Mutating a minibinder against methylated-DNA--protein-cysteine methyltransferase

The target is a methylated-DNA--protein-cysteine methyltransferase from Actinomycetes, and the binder has 94 residues. Every structure and every change in binding described here comes from computation, not measurement.

Target sequence: MDSPIGPLTLLASPRGLTHILFGAGESTDSPIVTQTQRELEEYFAGRRQEFTVPLDWGAATGFRHRVQRHLLSIEYGQTSHYGEIAAALGKPGAARAVGSGCRTNPLPIVVPCHRVLRADGSLGGYAGGLAAKEYLLGVEGLHLAVPHRS

Starting design: EYIIRVEAVYNKDGKLLKVEIKPDEEVKEIAKELREPLRRILNDEDENEAYEELEEIIEKHGYEGDIDMDKYMYLKGGEVYMVMKLEIKLRKKQ

Modelled complex:
């Protein structure tokens, strides 16, 4: 599908959405993908704050998966920090490992890894690139300073 | 400044299929010491502790390290693969 952050490829199983890939590609022909497309269009238009499409995490386990599940608790228009998430998951000091969980998120946008910032309020990283992360935050009414300090 | 490049490829189930570590020649011995903490990072095994060990090794050699992770997924033959790339940038400590 086309989007303000570039083309997106949507993959699903019979149980739910499995991947959102940055870039053009062949999306799964399924009602789950049709629902995801509609919800993403509504989100980008500022008309949707929460996604209802079912998610299929497959056999995912480990700390990165725990991070990714935790991201669902960060509400629309709000942010968290890598260190706060680490503490919430019982591993204070594990901010870099939280970053790994965010970067490996198979379901960006729907699972809101773009809402996680560095402690100083700067963007950190994003699998879709920092311009996309900034755009998504802007959709949600969050306008961060460009990472340029003058 | 010297760079150690790491590339790992995973299948759809998260199983590691391939790892490649390409250091600049000047830091080749440092890269050998980083293999075990890198293995743990790439396999999501005590990753926080592994990053701490990686930083301790870099500092022991008189460097400071900056670690960038990039990830992308692709389709090949109807299967999803994930590529994880790490760049470890080493600068001599002043």
């Amino acid at each position: 599908m086309d989007s303000p952050i570039g083309p997106l490829t949507l993959l699903a199983s019979p149980r739910g959405l499995t991947h959102i890939l940055f870039g053009a590609g062949e999306s799964t022909d399924s009602p789950i993908v049709t629902q995801t497309q509609r919800e993403l269009e509504e989100y980008f238009a500022g008309r949707r704050q929460e996604f209802t499409v079912p998610l299929d995490w497959g056999a995912a386990t480990g700390f990165r998966h725990r991070v990714q599940r935790h991201l669902l608790s960060i509400e629309y228009g709000q942010t968290s920090h890598y260190g706060e998430i680490a503490a919430a998951l019982g591993k204070p000091g594990a901010a870099r490992a939280v970053g790994s969980g965010c970067r490996t998120n198979p379901l960006p946008i729907v699972v809101p890894c773009h809402r996680v910032l560095r402690a100083d309020g700067s963007l950190g990283g994003y699998a879709g690139g920092l311009a996309a992360k900034e755009y998504l935050l802007g959709v949600e009414g969050l306008h961060l300073a460009v990472p340029h300090r003058s | 400044e010297y760079i150690i490049r790491v590339e790992a490829v995973y299948n759809k189930d998260g199983k590691l299929l391939k790892v490649e570590i390409k250091p600049d020649e000047e830091v080749k011995e440092i890269a050998k010491e980083l293999r075990e903490p890198l293995r743990r990072i790439l396999n999501d095994e005590d990753e926080n502790e592994a990053y701490e060990e990686l930083e301790e090794i870099i500092e022991k050699h008189g460097y400071e390290g900056d670690i960038d992770m990039d990830k992308y997924m692709y389709l090949k033959g109807g299967e999803v693969y994930m590529v994880m790339k790490l760049e470890i940038k080493l600068r001599k400590k002043q």

The starting design sets acidic side chains against the target's arginines. Binder D44, in a loop, and E47, on helix 2, meet target R64, which also hydrogen-bonds to the backbone of binder I41. Along helix 2, N48 rests on target A94, while Y51 and E55 meet target R96. On strand 3, binder M69, D70 and K71 gather around target R103. Binder M73, L75, V80 and M82 cover a patch formed by target L11, H19, L21, T104 and P106. Each mutant is compared with the baseline, the best design so far.

1. Changing L to I at position 16 and E to D at position 55 would probably improve binding. Binder residue 16 lies in a loop and has no lasting target contact in either form. On helix 2, the shorter D55 keeps the salt bridge to target R96. Meanwhile, binder D44 trades its hydrogen bonds to the target backbone for a salt bridge with target R64. Neither mutation can be credited alone, and both enter the baseline.

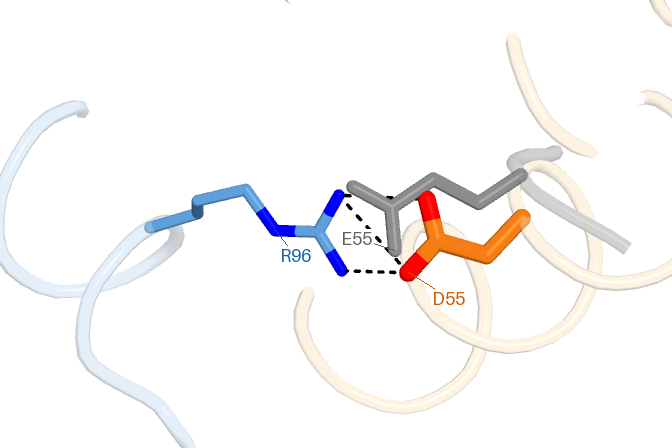
E to D at position 55 beside target R96, with the old side chain gray, the new one orange and the target's residues blue. Only one of the repeated predictions is pictured each time, with dashes for its possible hydrogen bonds; a bond that most other predictions lack is treated as absent in the text.

2. For D to F at position 44 with M to L at position 82, the predicted verdict is a greatly impaired binder. In the baseline, D44 pairs with target R64, while M82, on strand 4, only grazes target T104. The mutant cannot be placed reliably on the target. Replacing a small acid with an aromatic ring is the likelier cause, though the two mutations are not separated.

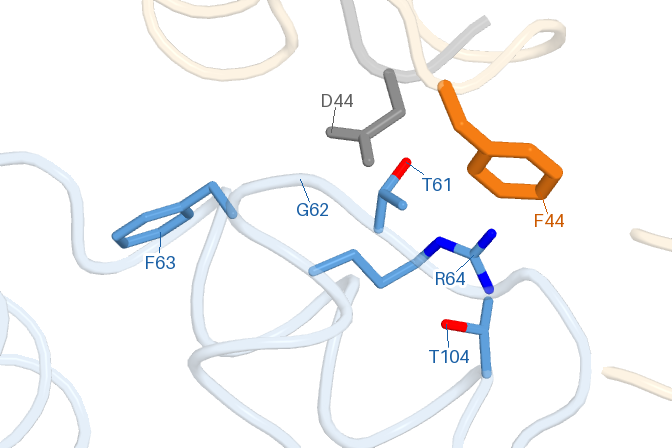
D to F at position 44, with target T61, G62, F63, R64 and T104.

3. With E to R at position 47 and D to N at position 66, binding is predicted to be far looser than the baseline's. Binder E47 normally pairs with target R64, lies against A97 and hydrogen-bonds to S100, whereas binder D66, on strand 3, just brushes target S150. No dependable bound arrangement emerges, plausibly because the new arginine would face another positive charge.

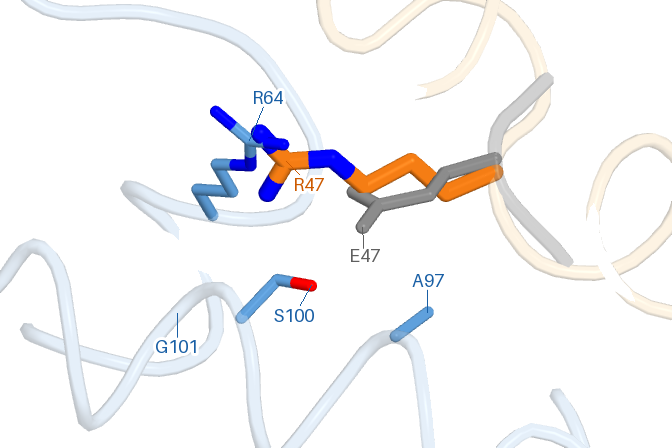
E to R at position 47, overlaid on the baseline's pose, with target R64, A97 and S100.

4. Once E to Q at position 47 and D to E at position 55 are introduced, the modelled interaction weakens sharply. Binder Q47 retains the contacts with target A97 and S100 but loses the salt bridge to R64. Binder D44 also loses its bridge to that arginine, and added hydrogen bonds involving nearby backbone do not appear to compensate. Since E55 still pairs with target R96, the missing charge at position 47 is the main suspect.

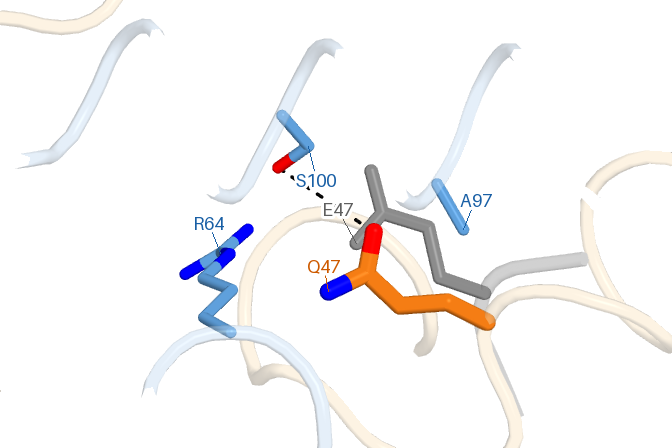
E to Q at position 47, with target R64, A97 and S100.

5. In silico, D to Q at position 44 should lower affinity. The glutamine still lies against target R64 but cannot form a salt bridge. Elsewhere, binder I67 gains contact with target R96, and binder M73 leaves target P106. This single mutation shows that the loop position matters in the predictions, probably through its charge.

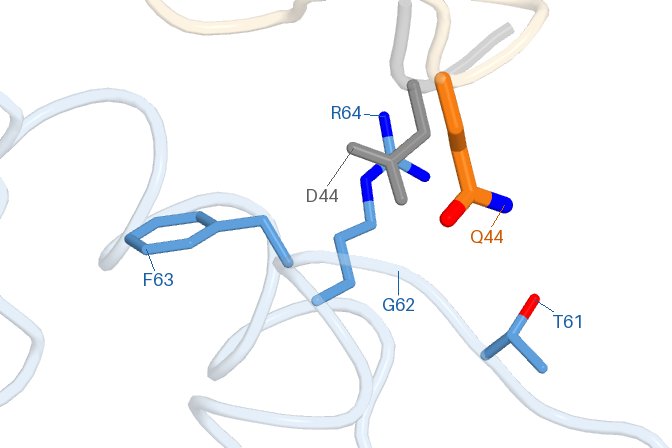
D to Q at position 44, with target T61, G62, F63 and R64.

6. The computed effect of Y to L at position 51 is favorable for binding. On helix 2, leucine keeps the tyrosine's packing against target R96 and gives up its hydrogen bond to target S100. Binder D44 now holds the backbone of target F63 and R64 as well as its salt bridge. A smaller side chain may let the helix and adjoining loop settle better. L51 joins the baseline.

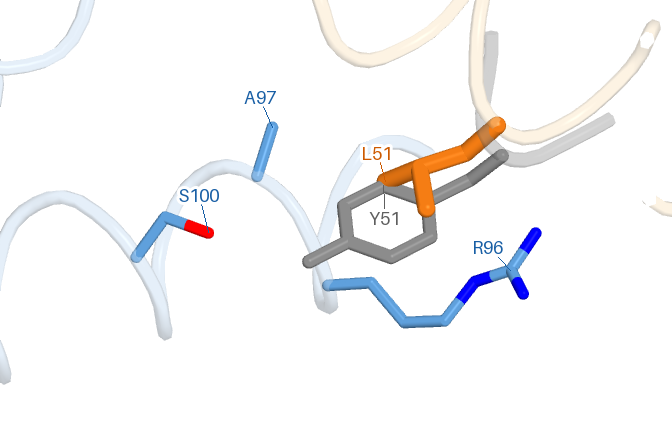
Y to L at position 51, with target R96, A97 and S100.

7. Changing M to F at position 69 would probably compromise binding. Either residue on strand 3 sits against target S100 and R103 and hydrogen-bonds to R103 through its backbone, so the contacts do not explain the loss. Flexible methionine may simply fit here better than a rigid ring.

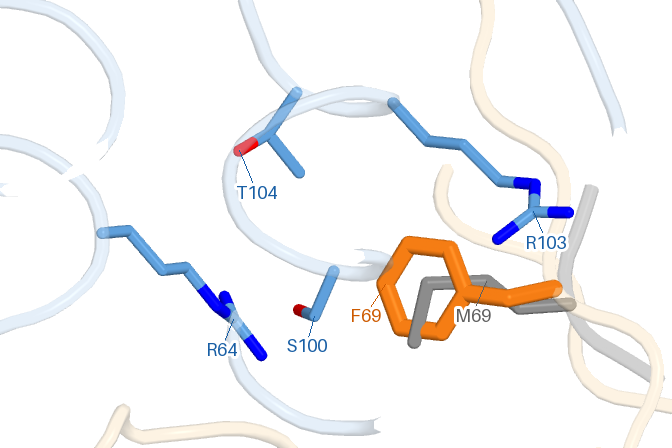
M to F at position 69, with target R64, S100, R103 and T104.

8. For E to W at position 47 with D to Y at position 55, the prediction is a severely impaired binder. The baseline's acids at these positions pair with target R64 and R96, respectively, and the mutant finds no convincing placement. Lost charge and added bulk on helix 2 could both contribute.

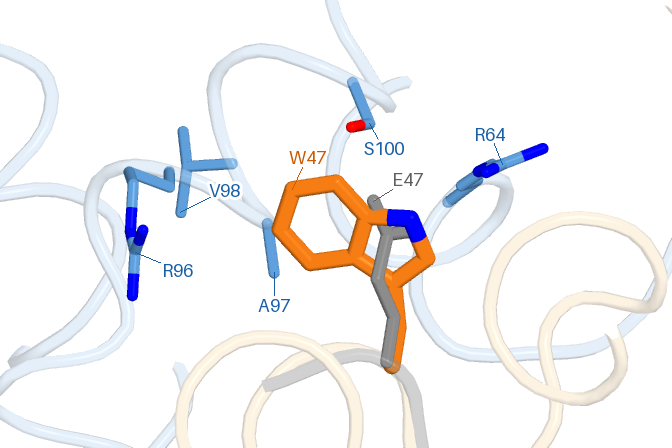
E to W at position 47, overlaid on the baseline's pose, with target R64, R96, A97 and S100.

9. With D to T at position 44 and E to Y at position 49, the binder is expected to hold far more loosely. In the baseline, D44 engages target R64 and the adjacent backbone, while E49, on helix 2, pairs with target K91. The mutant's position on the target is uncertain. Both mutations remove a partner for a positive residue, so either could be responsible.

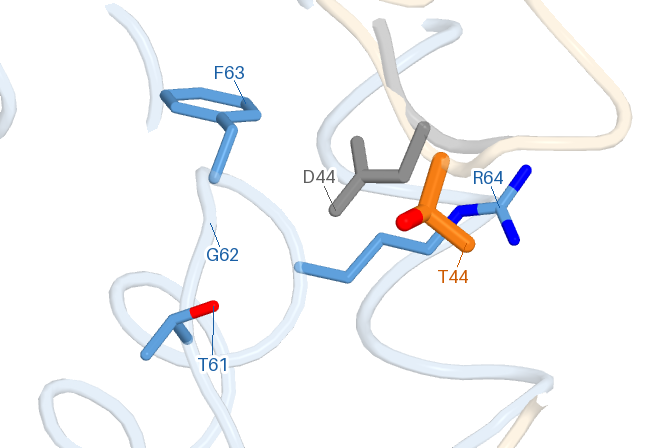
D to T at position 44, overlaid on the baseline's pose, with target T61, G62, F63 and R64.

10. Once D to N at position 44 is introduced, the predicted interaction weakens greatly. Asparagine still touches target R64 but loses both the salt bridge and the hydrogen bonds to the backbone of target F63 and R64. Binder L75 also leaves target L11. Asparagine is nearly the same shape as aspartate, so this result, like the glutamine one, suggests that the site needs a negative charge.

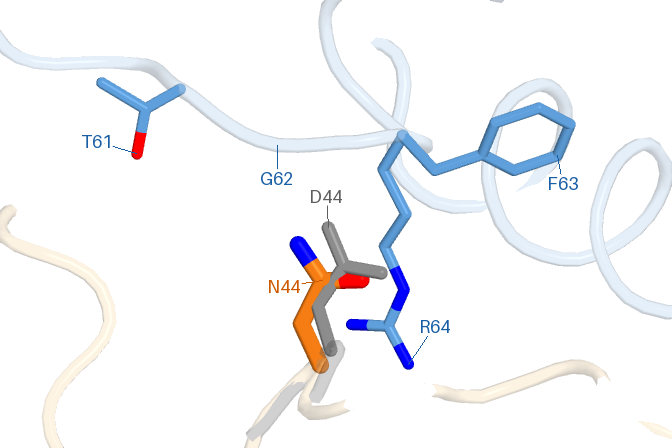
D to N at position 44, with target T61, G62, F63 and R64.

11. In silico, R to K at position 39 with N to D at position 48 should leave affinity about the same. Binder residue 39, on helix 1, makes no persistent target contact either way. D48 stays against target A94 and adds a salt bridge to target K91, while binder D70 gains one to target R103. Such pairs may repay little more than the cost of shedding water. The baseline stays as it is.

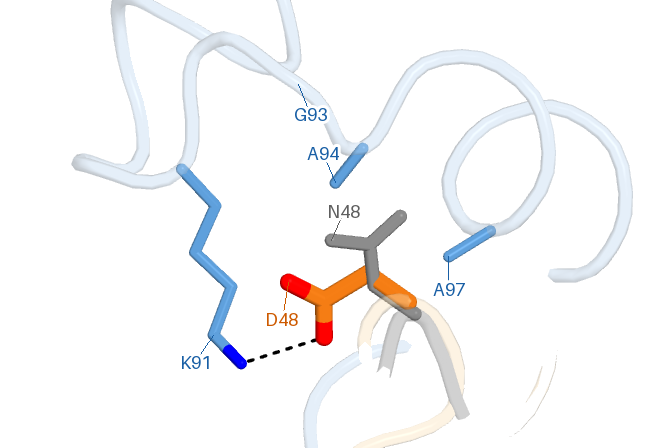
N to D at position 48, with target K91, G93, A94 and A97.

12. The computed effect of E to K at both positions 47 and 49 is strongly unfavorable. The glutamates pair with target R64 and K91, respectively, and with lysines there the binder has no trustworthy docked position. Repulsion between like charges is a reasonable inference, although the share of each mutation is unknown.

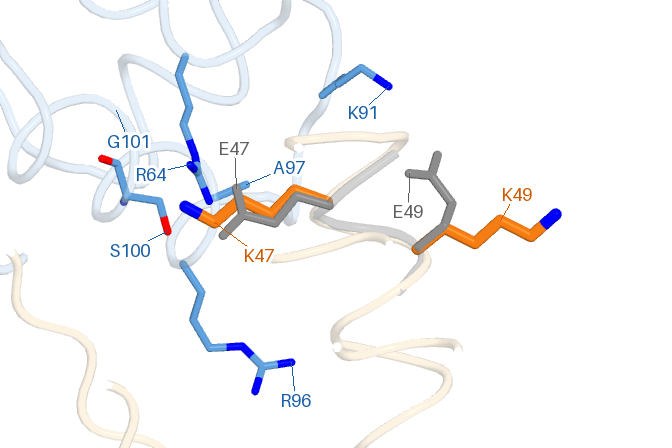
E to K at positions 47 and 49, overlaid on the baseline's pose, with target R64, K91, R96 and S100.

13. Changing N to E at position 48 and K to A at position 71 is predicted to improve binding greatly. Where N48 touches only target A94, the longer E48 also reaches target G93, hydrogen-bonds to the backbone of R96 and A97, and forms a salt bridge with R96. On strand 3, K71 touches target T104 and hydrogen-bonds to the backbone of target R103, whereas A71 simply rests against R103. The gain could come from the glutamate's reach, from removing a positive charge near an arginine, or from both. Both mutations enter the baseline.

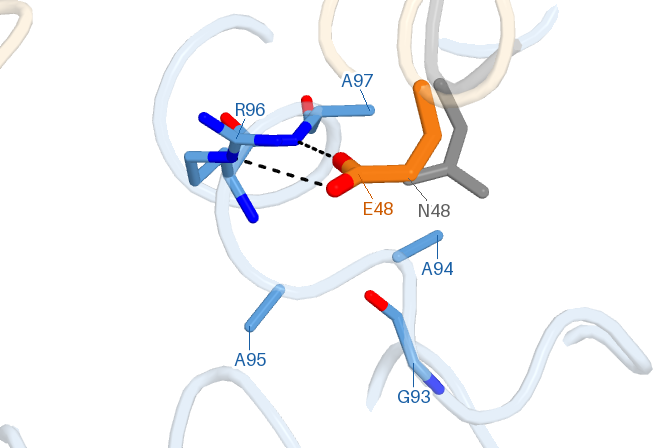
N to E at position 48, with target G93, A94, R96 and A97.

14. For L to M at position 51 with D to V at position 70, the predicted verdict is a roughly equivalent binder. Methionine lies against target R96 as leucine does. On strand 3, V70 drops the aspartate's marginal contact with target R103, and binder A71 loses touch with that arginine too. These positions appear to allow some latitude, and neither mutation is kept.

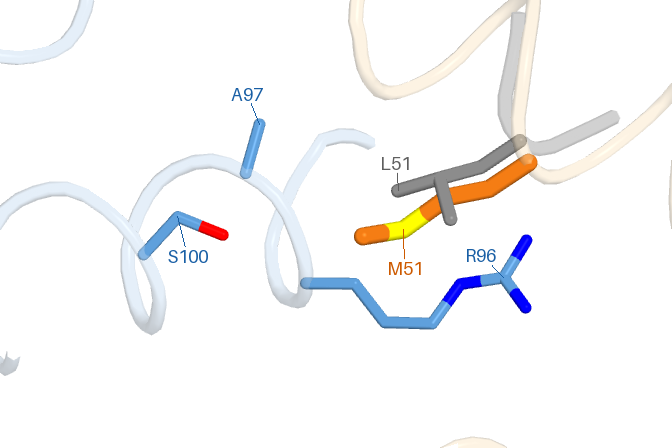
L to M at position 51, with target R96, A97 and S100.

15. With E to N at position 48 and D to E at position 55, binding is expected to be about on par with the baseline. N48 retains only the contact with target A94, and E55 maintains the salt bridge to target R96. Losing so much of E48's network at little cost suggests that A71 contributes substantially to the gain in mutant 13, though no mutant isolates it. The baseline is unchanged.

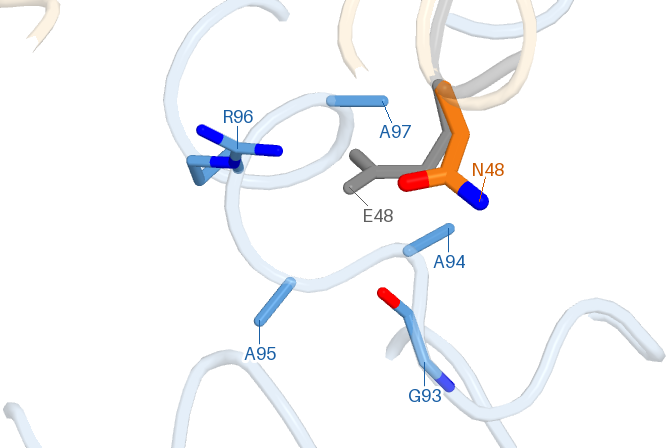
E to N at position 48, with target G93, A94, R96 and A97.

The best design is mutant 13, which is predicted to bind far better than the start. It carries L to I at position 16, N to E at 48, Y to L at 51, E to D at 55 and K to A at 71.

Final design: EYIIRVEAVYNKDGKILKVEIKPDEEVKEIAKELREPLRRILNDEDEEEALEELDEIIEKHGYEGDIDMDAYMYLKGGEVYMVMKLEIKLRKKQ

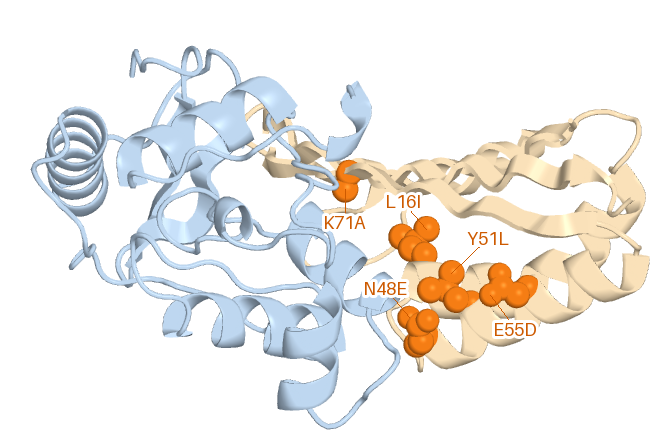
The final complex, with the target pale blue, the binder pale orange and the side chains that differ from the start as orange spheres.

Above all, the predictions favor a binder that meets target R64 with aspartate at position 44 and glutamate at 47. Even neutral look-alikes fare worse at 44, and every mutant altering 47 fares far worse, though each carries a second mutation. Facing target R96, the favored designs have leucine or methionine instead of tyrosine at binder position 51, and an acid of either length at 55. E48 and A71 are favored together, although E48 appears replaceable. Near target R103, binder position 69 prefers methionine to phenylalanine, while the nonpolar M73, L75, V80 and M82 complete the interface and remain largely untested. The predictions argue against neutralizing the acids that face target R64, reversing their charge or replacing them with bulky aromatic rings.